User: The target is a lipocalin-like domain-containing protein from Flavobacteriaceae.

Target sequence: MKKLILFLIVGVLFSCSNSNEDVLQTGNIINPKFDVNKMIGAWVNQTVKVNGQVFDYEHREHCGIDVFAFYNREGNPYEYHENVYTDDNCASHGITLEWKVKENMLIFFFGENLVLTYEVISIDDTYFTVLTSDDYDNDGTIDTIEITAKREDPYGWFD

Starting binder: QPFSFKEYLFAIKKQHIILSAFESGNYEEAMEELEILRAILSGLSDEERRLFDALFEAVERGDKEEAFRLLDELIREYRSRR

Predicted structure:
């Protein structure tokens, strides 16, 4: 018998002592509205939709695939990493950020500085779709930007 | 010319990294990140090029006040054009 009775008093104590919710809620993951475990892994951007117009993410195919990844393991807690091919000489550059999740929001930090926020639209074993807003094309109007990525680990980062 | 989505997404992350290095007094790191950002971006305006040059010079001489002012101006100019 875990509980003598009475939800008023017992609910407080029972929630605190026997719920996995307290173990799952860290400073970086707060009341998640999507499966954060599915976010862990490597991803490759596929398509972008700006104000309803869809186009392909332009990988420099002769150099390699741009990849981004979410880690949450010993040595890489709450870590975002990407590698991007930047020119036709096949130079690439990495970016490493800290990620946090609050409800349906995916939030990126560098140190104490907020870098970027996405709204997570959907995530499954294959696809990850996020939404953000900005004046991407400099026309003075805030654009709705939807990014869809496919789960793919071309360089074996999760091997 | 339109800013490619790839350049856009990379640039907004890099500017916050540069800002962080700058606020911490890590001017050598800020310089390295500025070089990377400049190398990635294409189609920069003449004003953006001038702001980059001035910012590089301010960082090289350790002129903290001028570097802060120029980075803020560069961010505003960059965002206003995109």
């Amino acid at each position: 018998m875990k509980k003598l009775i009475l939800f008023l008093i017992v609910g407080v104590l029972f929630s605190c002592s026997n719920s996995n919710e307290d173990v799952l809620q860290t400073g970086n993951i707060i009341n998640p509205k999507f499966d954060v475990n599915k976010m862990i892994g490597a991803w490759v951007n596929q398509t972008v939709k700006v104000n309803g117009q869809v186009f392909d993410y332009e990988h420099r195919e002769h150099c390699g695939i741009d990849v981004f990844a979410f880690y949450n393991r010993e040595g890489n807690p709450y870590e975002y990493h990407e590698n991007v091919y930047t020119d036709d000489n096949c130079a690439s550059h990495g970016i490493t950020l800290e990620w946090k999740v609050k409800e349906n929001m995916l939030i990126f930090f560098f140190g104490e500085n907020l870098v970027l926020t996405y709204e997570v639209i959907s995530i499954d074993d294959t696809y990850f779709t996020v939404l953000t807003s900005d004046d991407y094309d400099n026309d003075g109007t805030i654009d709705t930007i939807e990014i869809t990525a496919k789960r793919e680990d071309p360089y074996g980062w999760f091997d | 010319q339109p800013f490619s989505f790839k350049e856009y997404l990379f640039a907004i992350k890099k500017q916050h990294i540069i800002l962080s290095a700058f606020e911490s007094g890590n001017y050598e790191e800020a310089m390295e990140e500025l070089e990377i950002l400049r190398a990635i971006l294409s189609g920069l305006s003449d004003e953006e090029r001038r702001l980059f040059d001035a910012l590089f010079e301010a960082v090289e001489r350790g002129d903290k006040e001028e570097a802060f002012r120029l980075l803020d101006e560069l961010i505003r100019e960059y965002r206003s054009r995109r």

Expert: All structures here are models, and every effect on binding is computed rather than measured.

User: The first step is Phe10His. The binder's Phe10 rests against target Val84 and Ile95. What happens?

Expert: The mutant is predicted to bind worse. His10 keeps both contacts and hydrogen-bonds to target Glu82, but this greasy patch probably prefers a nonpolar ring.

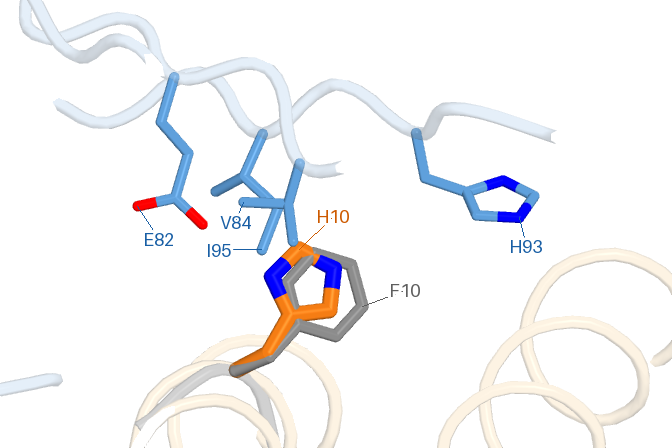
Phe10His beside target Glu82, Val84, His93 and Ile95, with the old side chain gray, the new one orange and target residues blue. These views use one predicted model apiece and draw its polar contacts as dashes; the text counts only contacts that most of the models share.

User: What about Arg79Ile? Arg79 forms a salt bridge with target Asp134.

Expert: Predicted affinity is essentially unchanged, so the starting design remains the current lead. Ile79 only grazes target Tyr136, suggesting that the lost bridge contributes little.

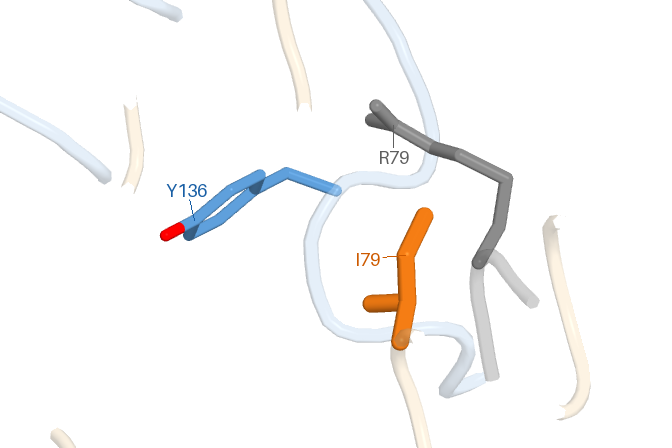
Arg79Ile near target Tyr136, with the old binder overlaid on the new pose.

User: And Arg81Asp, where the arginine just brushes target Asn138?

Expert: Predicted binding holds steady, and the mutation is not kept. Asp81 hardly reaches target Asp137, so charge probably matters little this far out.

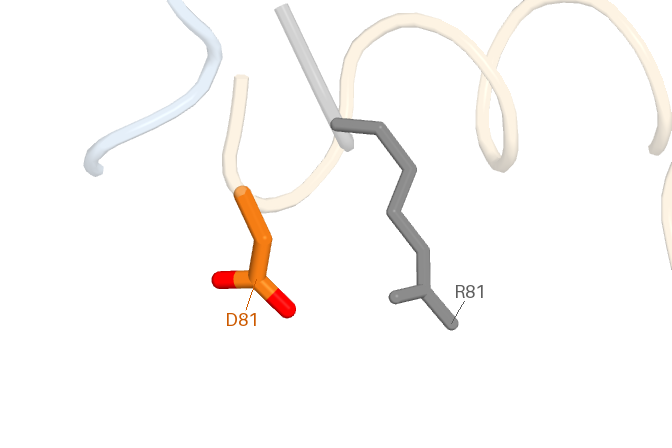
Arg81Asp, with the old binder overlaid on the new pose and no target residue close enough to draw.

User: Next is Ile40Arg. Ile40, in the second helix, lies against target Thr86 and His93.

Expert: That brings a large predicted loss. Arg40 hydrogen-bonds to both and pairs with target Asp87, but binder Phe5, Phe10 and Ile36 each lose packing. The long, charged side chain may disturb the surrounding fit.

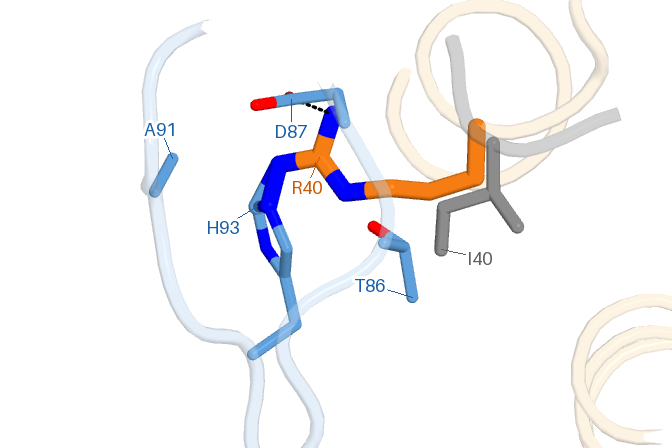
Ile40Arg with target Thr86, Asp87, Ala91 and His93.

User: How does Ser20Tyr fare? Ser20 touches target Phe110 and hydrogen-bonds to Asn113.

Expert: It is predicted to bind about equally well, so serine stays. Tyr20 lies across target Phe110, Gly111 and Asn113, perhaps making up in packing for the lost hydrogen bond.

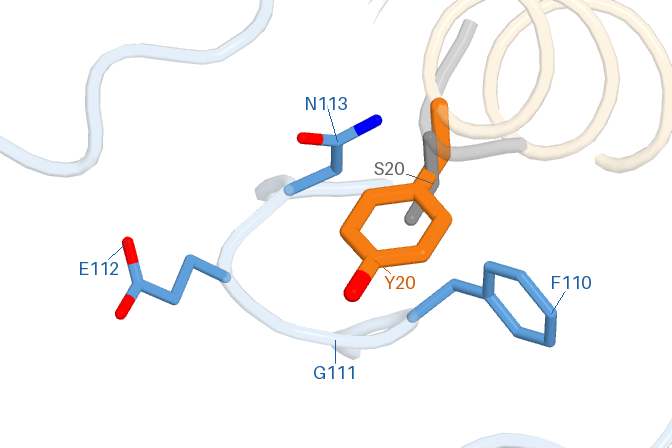
Ser20Tyr beside target Phe110, Gly111, Glu112 and Asn113.

User: Now Phe5Val. Early in the first helix, Phe5 contacts target Val48, Phe55, Tyr57, Tyr136, Ile145 and Ile147, and its backbone bonds to Tyr136.

Expert: This is predicted to bind better and becomes the current lead. Val5 keeps target Val48 and Phe55, while binder Leu9 now reaches target Tyr57 and Ile147, and binder Lys13 reaches target Leu116. The smaller side chain seems to let its neighbors settle into the hydrophobic surface.

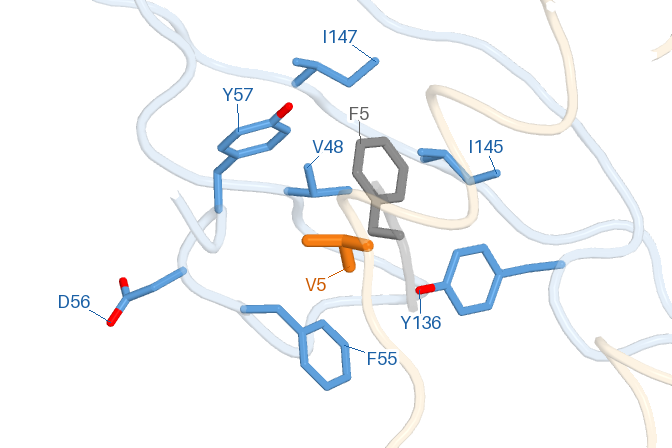
Phe5Val among target Val48, Phe55, Tyr57, Tyr136, Ile145 and Ile147.

User: What does Glu7Asp/Glu23Asn do? Glu7 has no stable target contact, and Glu23 skims target Asn113.

Expert: Predicted affinity decreases sharply. Neither new residue engages the target, the binder shifts, and its fourth helix loses contacts with target Asp135 and Asn138. Aspartate and asparagine both suit helices less well than glutamate, a possible cause, though their effects cannot be separated.

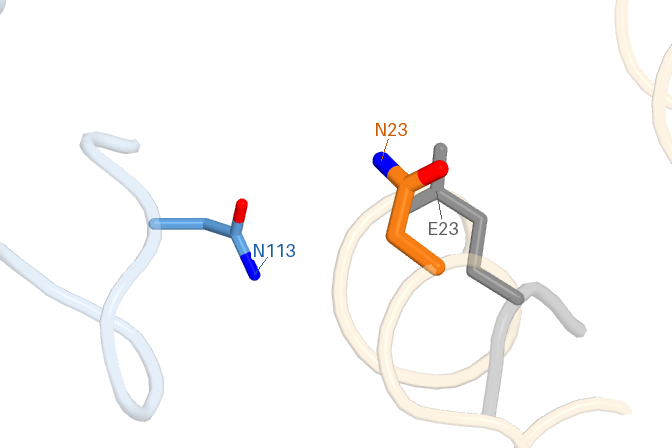
The Glu23Asn mutation near target Asn113.

User: What if the current lead takes Val5Leu? Val5 sits on target Val48 and Phe55.

Expert: The result is a predicted loss. Leu5 contacts target Val48, Tyr136 and Ile145, but binder Leu9 leaves target Tyr57 and binder Lys13 leaves target Leu116. Like phenylalanine, leucine may be too bulky to let those neighbors seat.

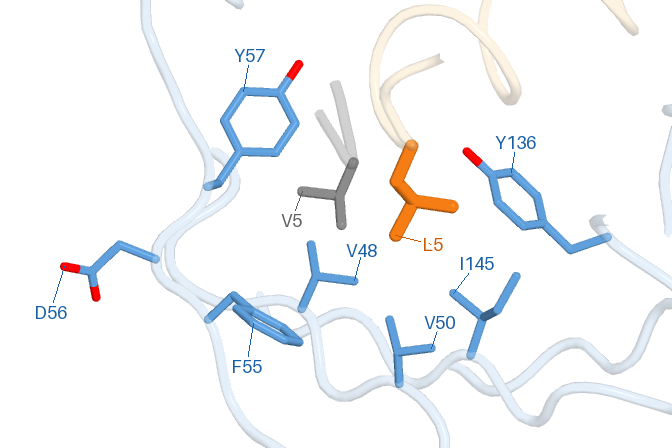
Val5Leu among target Val48, Phe55, Tyr57, Tyr136 and Ile145.

User: And Phe3Glu? Phe3, in the loop before the first helix, leans on target Tyr136.

Expert: It is predicted to bind worse. Glu3 forms a salt bridge with target Arg60 but also approaches the like-charged Glu58, and binder Val5 and Leu9 lose packing. The new ion pair apparently cannot replace those nonpolar contacts.

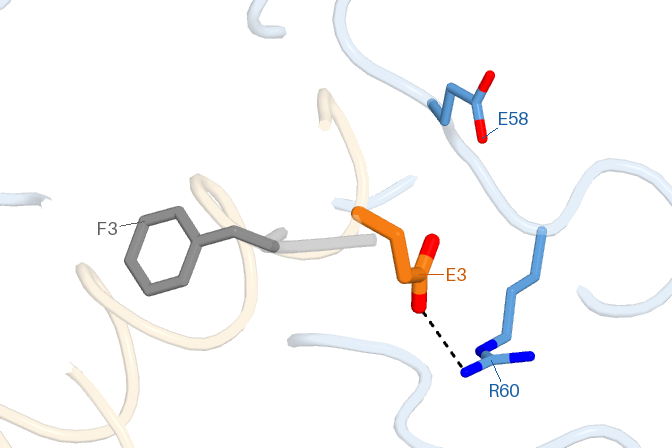
Phe3Glu near target Glu58 and Arg60, with the old binder overlaid on the new pose.

User: Next comes Lys6Asp. Lys6 lies along target Tyr57 near Arg60, pairs with Asp66 and hydrogen-bonds to the Tyr85 backbone.

Expert: Predicted affinity falls steeply, and the models give no reliable binding arrangement. New contacts therefore cannot be read, but aspartate is probably too short to reach the target's Tyr85 backbone and would repel Asp66.

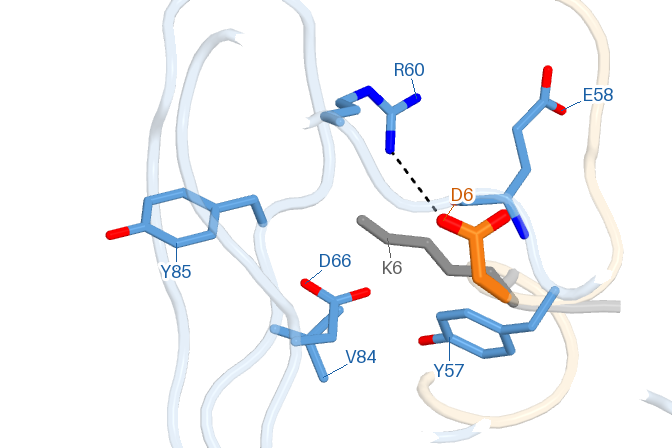
Lys6Asp with target Tyr57, Glu58, Arg60, Asp66 and Tyr85.

User: How about Ala39Glu? Ala39, in the second helix, scarcely meets target Thr86 and Asp87.

Expert: A predicted gain makes this the current lead. Glu39 presses against both residues and hydrogen-bonds to target His93. Its longer reach seems to outweigh the nearby negative charge of Asp87.

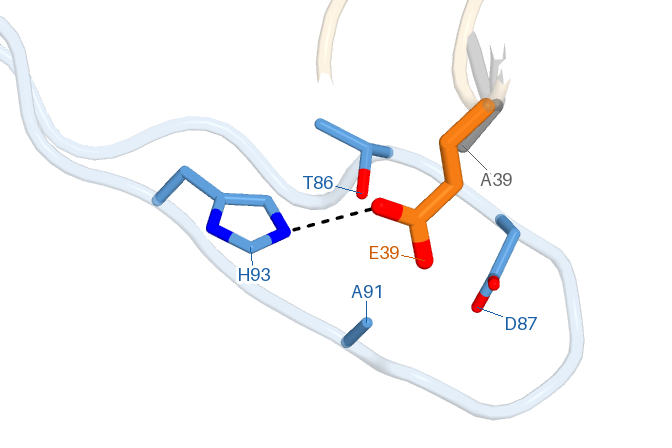
Ala39Glu beside target Thr86, Asp87, Ala91 and His93.

User: What about Ser24Gly/Ile75Val? Neither original residue is in steady contact with the target.

Expert: The pair is predicted to bind much worse. The replacements make no lasting contact either, yet binder Val5 loses target Phe55 and Tyr136, and binder Tyr8 loses packing on target Asp134. Contacts at the mutated sites don't explain this; either mutation might loosen the binder's fold.

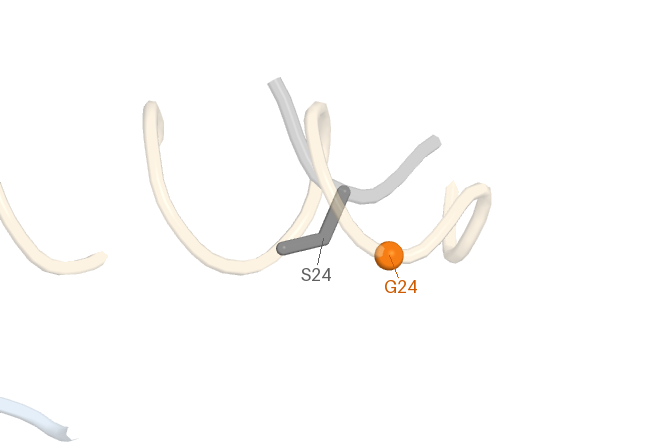
The Ser24Gly mutation, with no target residue close enough to draw.

User: Now Lys14Gln/Asn26Met. Lys14 touches target Ile95, while Asn26, in a loop, has no regular partner.

Expert: Predicted affinity increases, and both mutations enter the current lead. Gln14 only brushes target His93 and Ile95, while Met26 rests on target Phe110. The binder shifts, with Val5 bonding to the target's Glu58 backbone and Tyr8 trading target Asp134 for Asp143. Methionine against an aromatic ring is a plausible benefit, but neither mutation is tested alone.

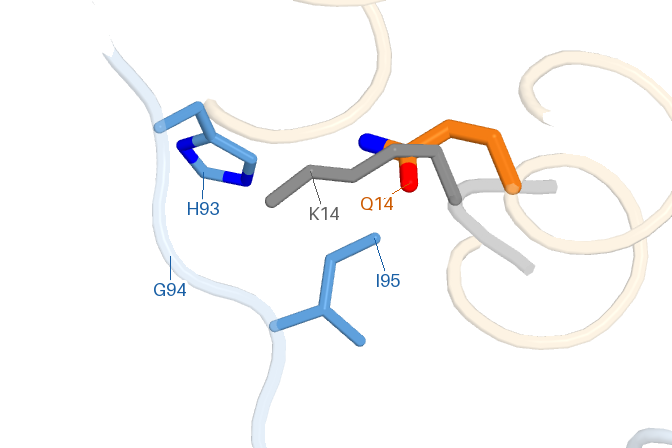
The Lys14Gln mutation beside target His93, Gly94 and Ile95.

User: And Glu33Gln/Ser42Lys? Glu33 hydrogen-bonds to target His93, and Ser42, in a loop, makes no consistent contact.

Expert: There is a large predicted loss. Gln33 lets go of the target, Lys42 comes near target Arg60, and the binder moves, losing contacts with target Glu58 and Asp143. The missing bond, the repulsion or both could be responsible.

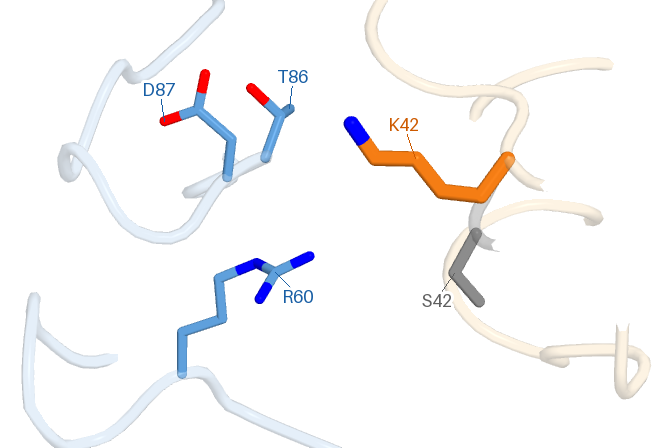
The Ser42Lys mutation near target Arg60, Thr86 and Asp87.

User: What does Phe10Lys do? Phe10 now covers target Val84, His93 and Ile95.

Expert: It is predicted to bind far worse. Lys10 pairs with target Glu82 and hydrogen-bonds to His93 but gives up the hydrophobic packing. As with histidine, bonding to Glu82 seems a poor substitute for a nonpolar ring.

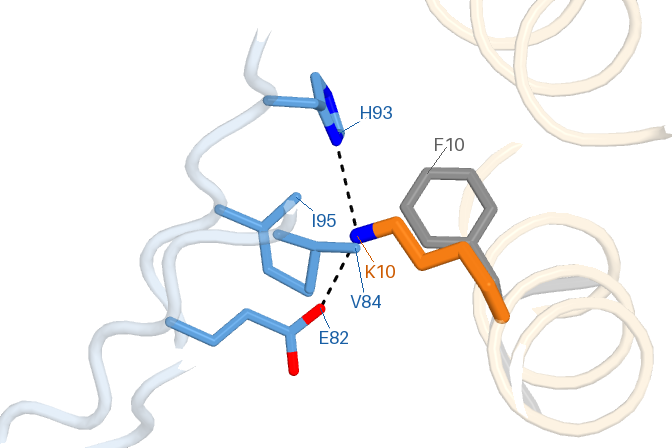
Phe10Lys with target Glu82, Val84, His93 and Ile95.

User: How does Tyr8Leu/Leu19Glu fare? Tyr8 hydrogen-bonds to target Asp143 and lies against it and Ile145; Leu19 has no steady partner.

Expert: Predicted affinity barely moves, so the current lead stands. Leu8 meets target Val50 instead, and Glu19 stays off the interface. The tyrosine's bond may be dispensable, though the mutations could offset each other.

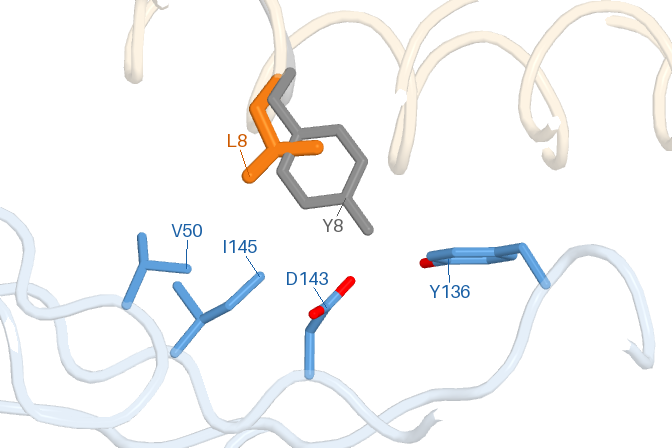
The Tyr8Leu mutation among target Val50, Tyr136, Asp143 and Ile145.

User: Which design comes out best overall?

Expert: The one carrying Phe5Val/Lys14Gln/Asn26Met/Ala39Glu. It is predicted to bind much better than the starting design, with a confidently modeled interface.

Final binder: QPFSVKEYLFAIKQQHIILSAFESGMYEEAMEELEILREILSGLSDEERRLFDALFEAVERGDKEEAFRLLDELIREYRSRR

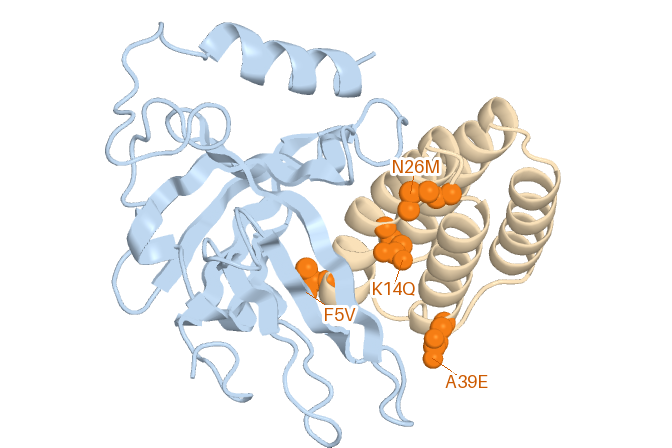
The final complex, with the target pale blue, the binder pale orange and side chains that differ from the start as orange spheres.

User: So what does this target want from a binder?

Expert: The predictions favor a first helix that lays nonpolar side chains across the target's strands. Binder position 5 does best with a compact valine on target Val48 and Phe55, leaving room for binder Leu9 on target Tyr57 and Ile147. Phenylalanine is favored at binder positions 3 and 10, the latter covering target Val84 and Ile95. Binder Ile17 and Met26 extend the packing to target Phe110, though their individual contributions are untested.

Among polar contacts, the models favor a long, positive side chain at binder position 6, reaching target Asp66 and the Tyr85 backbone. In the second helix they favor Glu39 and Ile40 beside target Thr86, with Glu33 possibly helping at target His93. Binder positions 20, 79 and 81 appear more tolerant.

They argue against extra bulk at position 5, a negative charge at 6, and swapping the hydrophobic residues at 3, 10 or 40 for polar ones, even when a salt bridge results. Mutations that may weaken the binder's helices are also best avoided, even away from the interface.